# Changing an antibody Fv against an SH3 domain-containing protein

The target was an SH3 domain-containing protein from an unclassified Sarcina.

Target sequence: MSEFENNENIINDEELDEVAGGRGSSHHWKTVTCHVQRGYLALRSAPAYKRENELDQIYNGHQFKIRPDKRSGAYVWSKYHGIEGWTNSNYSR

Starting heavy chain (HC) and light chain (LC), each numbered sequentially: VH: QVQLQESGPGLVKPSETLSLTCTVSGGSIKGYEVSWIRQPPGKGLEWIGYIYGIGITNYNPSLKSRVTISVDTAKNQFSLNLNSVTAADTAVYYCARSWLTEGPDNGYIIKEMVWGQGTPVTVSS VL: DIVMTQSPLSLPVTPGEPASMSCRSSQSLLDSNGYTYLDWYLQKPGQSPQLLIYLASNRASGVSDRFSGSGSGTNFTLKISRVEAEDVGVYYCMQISPNSDTFGPGTKVDIK

All structures, and all judgments of whether a change strengthened, weakened or preserved binding, were computed rather than measured.

## 1. HC N106P/LC D101S

HC N106P/LC D101S appeared beneficial to predicted binding. HC N106, in CDR-H3, had rested against target N90 and made a backbone hydrogen bond to target Y91, whereas the proline had no consistent partner. In CDR-L3, LC S101 replaced a salt bridge to target R38 with a hydrogen bond. These contacts did not explain the gain, although proline may have usefully stiffened the loop. Both changes were carried forward.

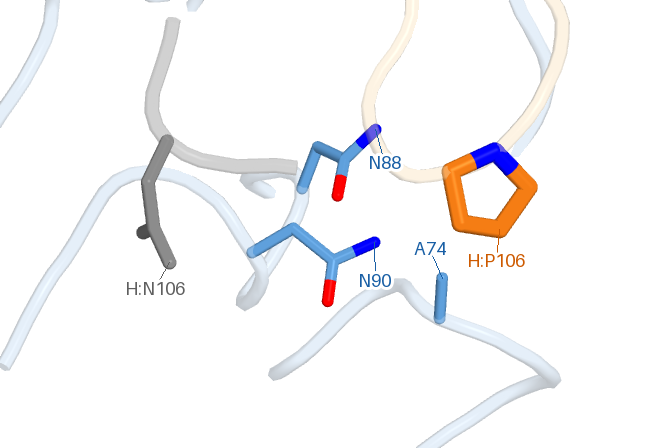
HC N106P near target A74, N88 and N90, with the old binder laid onto the new pose, the old side chain gray, the new one orange and target residues blue. Here and below, any dashes link polar atoms that lie close in one sampled model; the text counts only contacts that most of the models share.

## 2. HC G31L/LC I96V

With HC G31L/LC I96V, engagement with the target was predicted to be impaired. HC G31, in CDR-H1, had only grazed target Y40, Q57 and Y59. LC I96, in CDR-L3, had packed against target R38 and hydrogen-bonded through its backbone to target Q37. The candidate could not be placed reliably on the target, leaving the cause unclear, and it was dropped.

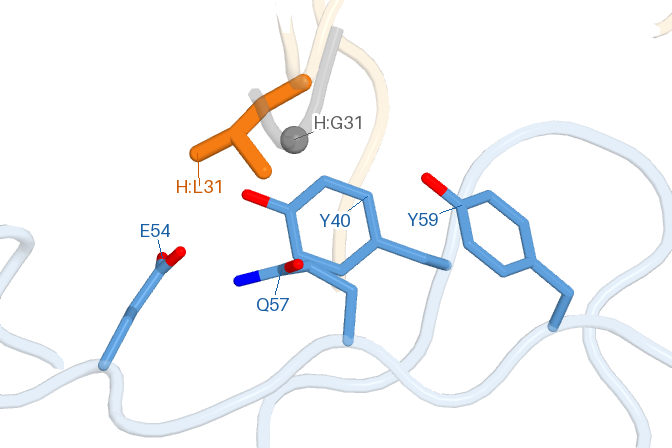
HC G31L with target Y40, E54, Q57 and Y59.

## 3. HC E102R/HC I110F

For HC E102R/HC I110F, both in CDR-H3, binding was expected to be far weaker than for the best design so far. HC E102 had formed a salt bridge with target R44, hydrogen-bonded to target Y40, A42 and Y49, and nestled among target L41, Y49 and Y91. HC I110 had lacked a steady contact.

No trustworthy complex emerged. A positive charge facing target R44 was a plausible cause, though the changes were not separated. Neither was kept.

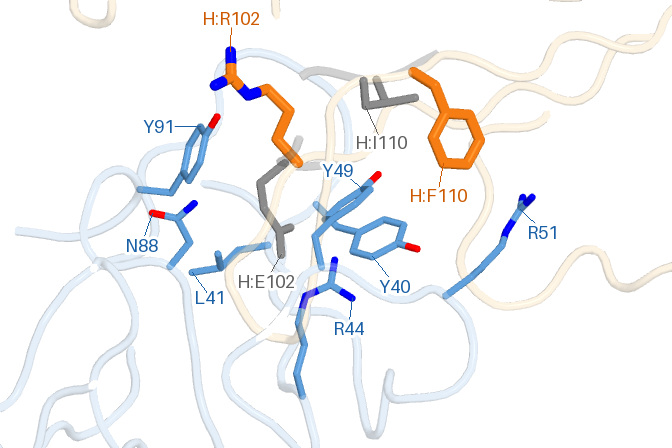
HC E102R/HC I110F laid onto the earlier design's pose, with target Y40, L41, R44, Y49, R51, N88 and Y91.

## 4. HC Y52R/LC S97T

HC Y52R/LC S97T appeared highly detrimental to modelled binding. HC Y52, in CDR-H2, had lain against target G39 and Y59 and hydrogen-bonded to that glycine's backbone. The backbone of LC S97, in CDR-L3, had bonded to target R38. The new binding arrangement was uncertain, so loss of the aromatic ring was only one possible explanation. The pair was discarded.

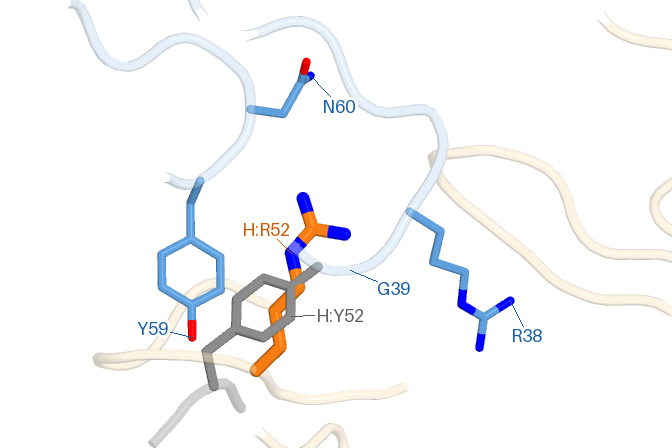
HC Y52R with target R38, G39, Y59 and N60.

## 5. HC G31A/LC Y37W

When the binder took on HC G31A/LC Y37W, its predicted engagement was preserved. HC A31 packed against target Y40 and Q57, which glycine had only brushed, and LC W37, in CDR-L1, leaned on target Q37 as tyrosine had. Elsewhere, HC E102 lost its backbone hydrogen bond to target Y49. Gains and losses may have cancelled, and neither change was adopted.

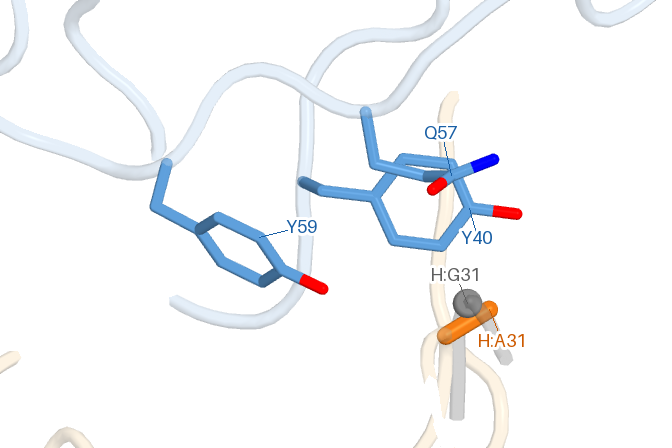
HC G31A with target Y40, Q57 and Y59.

## 6. HC I110F/LC N33H

The HC I110F/LC N33H candidate was expected to bind on par with the best design so far. HC F110 just reached target Y49. In CDR-L1, LC N33 had skimmed target N90, while histidine hydrogen-bonded to that residue's backbone and packed against it and target Y91.

The extra contacts brought no clear benefit, and the pair was set aside. Tolerance of HC F110 here suggested that HC E102R had been the main problem in candidate 3.

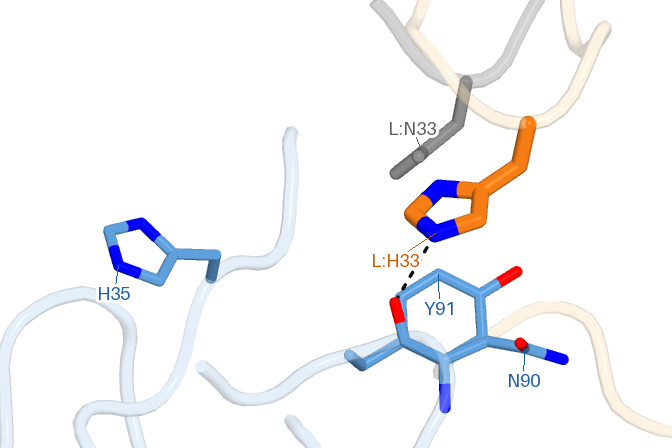
LC N33H with target H35, N90 and Y91.

## 7. HC T101L/LC S101W

In the predictions, HC T101L/LC S101W appeared severely detrimental to binding. HC T101, in CDR-H3, had sat against target Y40 and Y49, and LC S101 had hydrogen-bonded to target R38. Both changes replaced a small hydroxyl-bearing side chain with a bulkier, more hydrophobic one. Crowding was plausible, but without a dependable pose it could not be traced to either site. Both were rejected.

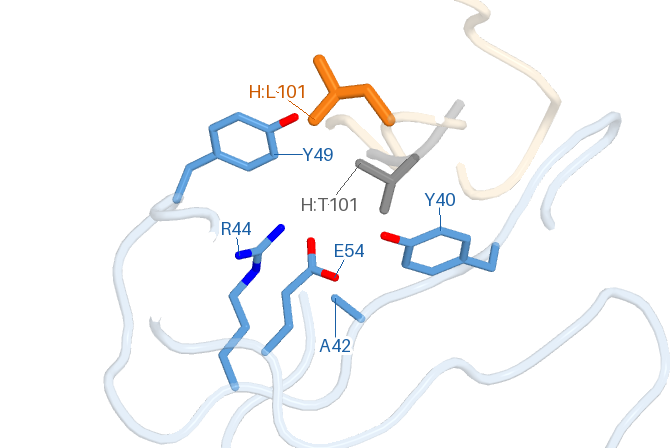
HC T101L laid onto the earlier design's pose, with target Y40, A42, R44, Y49 and E54.

## 8. HC Y32W/HC E102D/LC Y37W

With HC Y32W/HC E102D/LC Y37W, engagement was predicted to be enhanced. In CDR-H1, HC W32 lost the tyrosine's hydrogen bond to target R51. HC D102 gave up contacts with target Y40 and Y49 but kept the salt bridge to target R44, the bond to the target A42 backbone, and packing against target L41 and Y91. LC W37 now reached target R38 as well as Q37.

The shorter acid may have fitted its site better, but no single change could be credited. All three were carried forward.

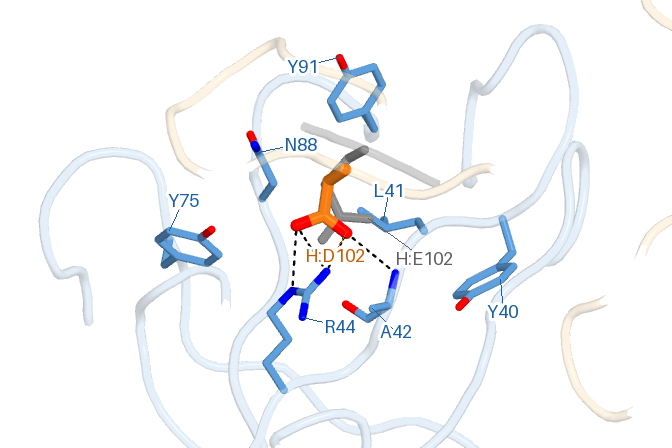
HC E102D with target Y40, L41, A42, R44, Y75, N88 and Y91.

## 9. HC G31R/LC I96Y

For HC G31R/LC I96Y, expected binding was weaker than for the best design so far. HC R31 added packing against target Y40 and Q57 and a salt bridge to target E54, while LC Y96 kept isoleucine's contacts. Elsewhere, HC L100 gained contact with target G39, but HC I56 left target Y59 and LC N33 lost a hydrogen bond to the target N90 backbone. Accommodating the larger residues may have cost more than the salt bridge returned. Neither was kept.

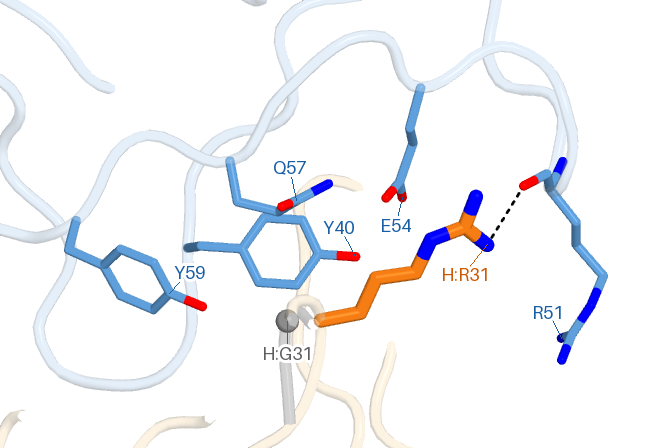
HC G31R with target Y40, R51, E54, Q57 and Y59.

## 10. HC G31I

HC G31I appeared inconsequential for computed binding. Isoleucine settled against target Y40 and Q57 more fully than glycine, while HC T101 lost a hydrogen bond to the target Y40 backbone. As with alanine, filling this space seemed to offer no net return, and glycine stayed.

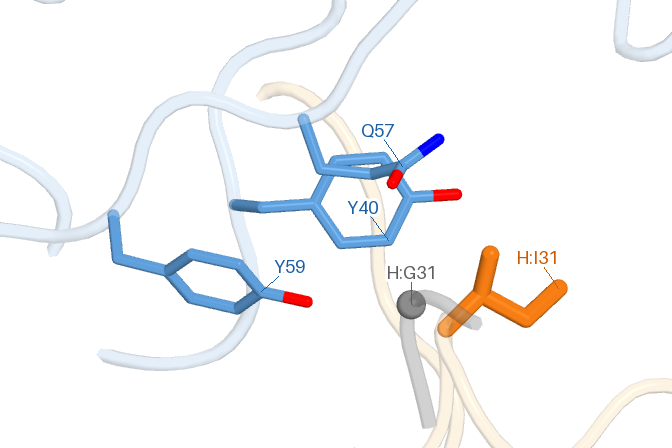
HC G31I with target Y40, Q57 and Y59.

## 11. HC W99R/HC L100I

When CDR-H3 took on HC W99R/HC L100I, predicted engagement was greatly enhanced. Like tryptophan, HC R99 packed against and hydrogen-bonded to target Y40. It gave up packing against target R51 and gained a salt bridge to target E54, despite lying near the like charges of target R44 and R51. HC I100 kept leucine's backbone-to-backbone hydrogen bond with target Y40 and added packing against target R38 and G39.

The new charge pair and closer fit plausibly outweighed the repulsion, though their shares were unknown. Both changes were carried forward.

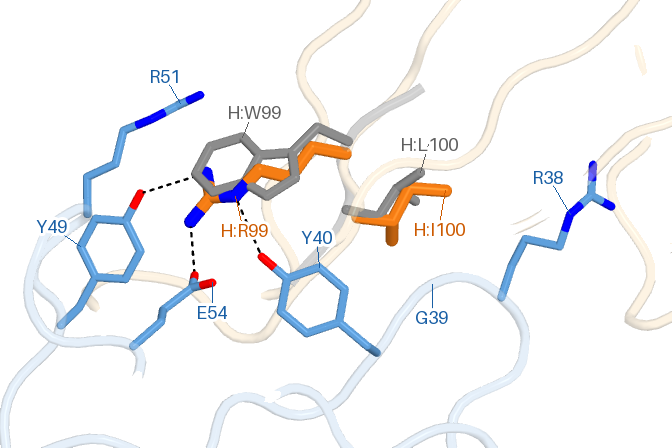
HC W99R/HC L100I with target R38, G39, Y40, Y49, R51 and E54.

## 12. HC Y52L/HC D102Q/HC Y108W

The HC Y52L/HC D102Q/HC Y108W candidate was expected to bind far more weakly than the best design so far. HC L52 still touched target Y59 but lost both packing and hydrogen bonding to target G39. Neutral HC Q102 stayed against target L41 and Y91, yet lost the salt bridge to target R44, the bond to target A42 and contact with target N88. In CDR-H3, HC W108 lost the tyrosine's backbone hydrogen bond to target Y91. Any of these losses could have mattered, and the candidate was dropped.

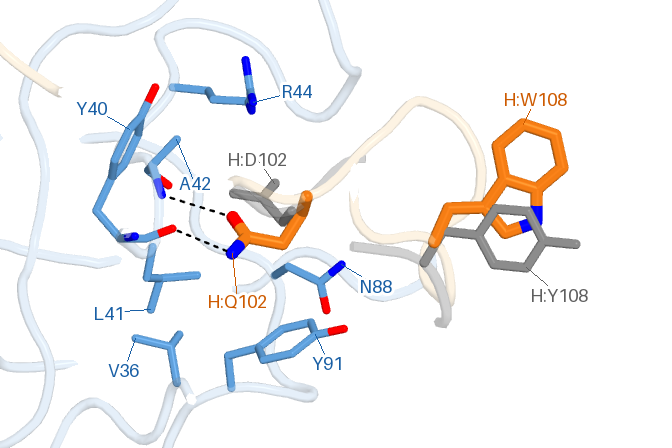
HC D102Q/HC Y108W with target V36, Y40, L41, A42, R44, N88 and Y91.

## 13. HC D102E/HC P106T

HC D102E/HC P106T appeared strongly detrimental to predicted binding. HC E102 retained the salt bridge to target R44 but lost the backbone hydrogen bond to it, along with packing against target L41. HC T106 touched target A74, as proline had, and also target N90, but lacked the backbone bonds that proline by then made to target N88 and N90. Since charge was unchanged, loop geometry probably mattered. Aspartate and proline stayed.

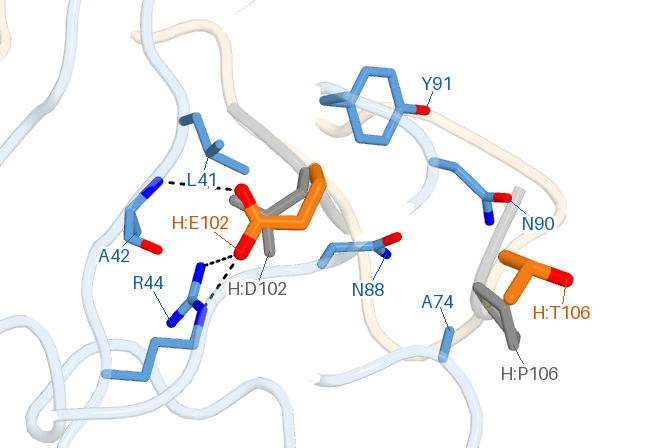
HC D102E/HC P106T with target L41, A42, R44, A74, N88, N90 and Y91.

## 14. LC Y35H

With LC Y35H in CDR-L1, modelled engagement was enhanced. Histidine packed against target Y91, which tyrosine had scarcely reached. Its neighbours gained contacts too: LC D31 met target Q37, LC S32 hydrogen-bonded to target R93, and LC N33 bonded to the backbone of target H35. The smaller ring may have let the whole loop settle closer. The change was carried forward.

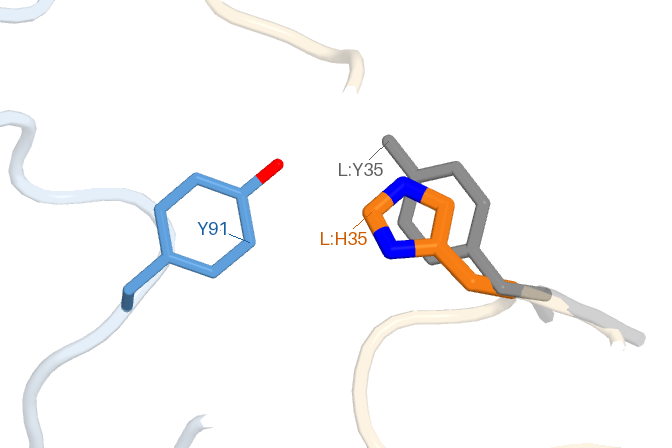
LC Y35H with target Y91.

## 15. HC G103W/LC W37Q

For HC G103W/LC W37Q, binding was expected to be much weaker than for the best design so far. HC G103, in CDR-H3, had lightly touched target Y49 and Y75, and LC W37 had covered target Q37 and R38. Modelling gave no convincing placement. Tryptophan might have crowded a turn suited to glycine, or glutamine might have sacrificed useful aromatic packing. Neither change was kept.

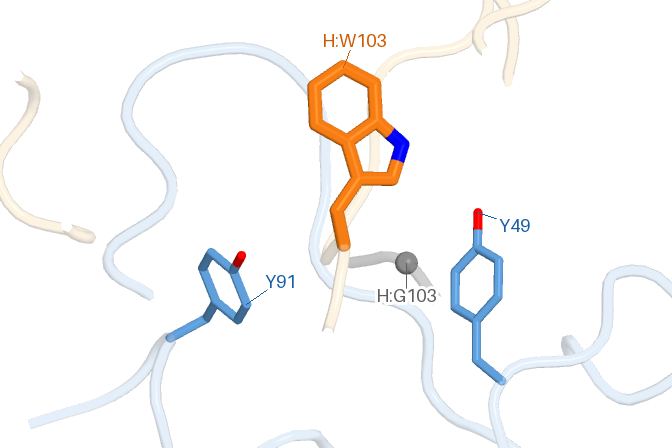
HC G103W with target Y49 and Y91.

## 16. LC I96L

LC I96L appeared to make little difference to predicted binding. Leucine reproduced isoleucine's backbone hydrogen bond to target Q37 and its packing against target R38, suggesting that either side chain filled the space adequately. Isoleucine was retained.

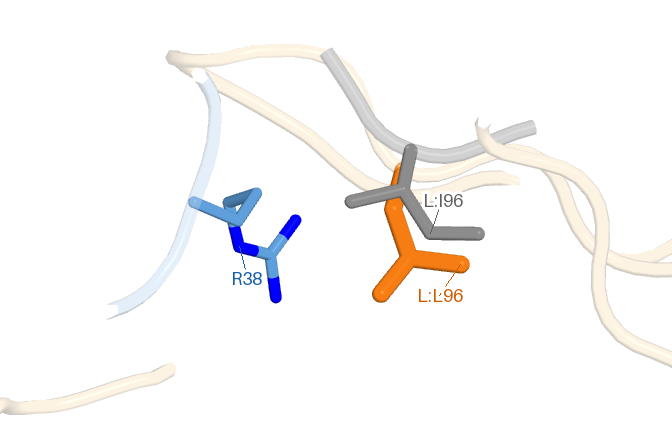
LC I96L with target R38.

## 17. HC E112S

With HC E112S, engagement was predicted to be greatly impaired. The glutamate, near the end of CDR-H3, had formed a salt bridge with target R51, whereas serine found no lasting partner. The pose shifted, and HC R99 lost its contacts with target Y40 and E54. New contacts from HC I56 to target Y59, and from HC D105 to target R44 and Y49, evidently did not compensate.

The acid may have both anchored the loop and offset the positive charge around HC R99. The change was rejected.

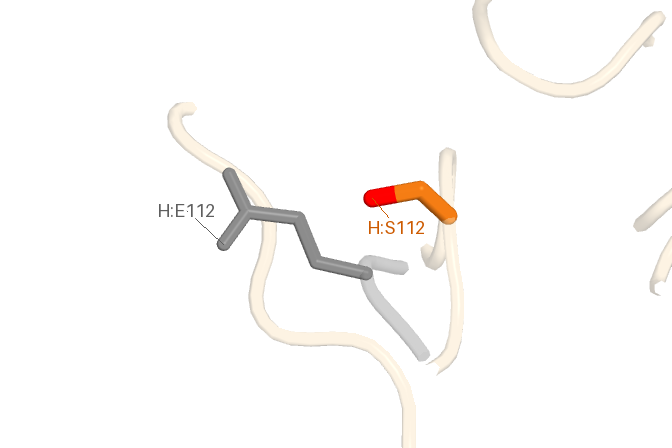
HC E112S, with the old binder laid onto the new pose and no target residue close enough to be drawn.

## The final design

The best design overall was candidate 14, predicted to bind far better than the start. It carried HC Y32W/W99R/L100I/E102D/N106P and LC Y35H/Y37W/D101S, and its interface was modelled with confidence.

Final sequence: VH: QVQLQESGPGLVKPSETLSLTCTVSGGSIKGWEVSWIRQPPGKGLEWIGYIYGIGITNYNPSLKSRVTISVDTAKNQFSLNLNSVTAADTAVYYCARSRITDGPDPGYIIKEMVWGQGTPVTVSS VL: DIVMTQSPLSLPVTPGEPASMSCRSSQSLLDSNGHTWLDWYLQKPGQSPQLLIYLASNRASGVSDRFSGSGSGTNFTLKISRVEAEDVGVYYCMQISPNSSTFGPGTKVDIK

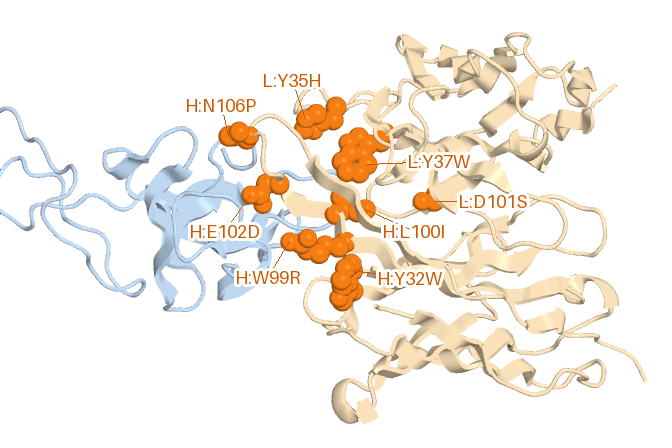
The whole final complex, with the target pale blue, the binder pale orange and side chains that differ from the start as orange spheres.

## What this target wants from a binder

The predictions favored a CDR-H3 that matched the target's charges: a short acid at HC 102 for target R44, arginine at HC 99 for target E54, and an acid at HC 112 for target R51. Of these, only the last was tested alone. The preferred loop also placed branched HC I100 against target R38 and G39, small polar HC T101 against target Y40, and rigid HC P106 beside target A74, N88 and N90.

Around target Q37, R38 and G39, the favored design combined the aromatic rings of HC Y50, HC Y52 and LC W37 with acidic HC E33, small LC S101, and isoleucine at LC 96, where leucine served equally. Histidine was preferred to tyrosine at LC 35, beside target Y91.

The predictions argued against removing the acid at HC 112. Less certainly, because the changes came in groups, they disfavored a neutral or positive HC 102, loss of the HC Y52 ring, and bulk at HC 101, HC 103 or LC 101. Candidates that enlarged HC 31 never improved predicted binding, even when they added contacts, so a new contact had to be weighed against those lost around it.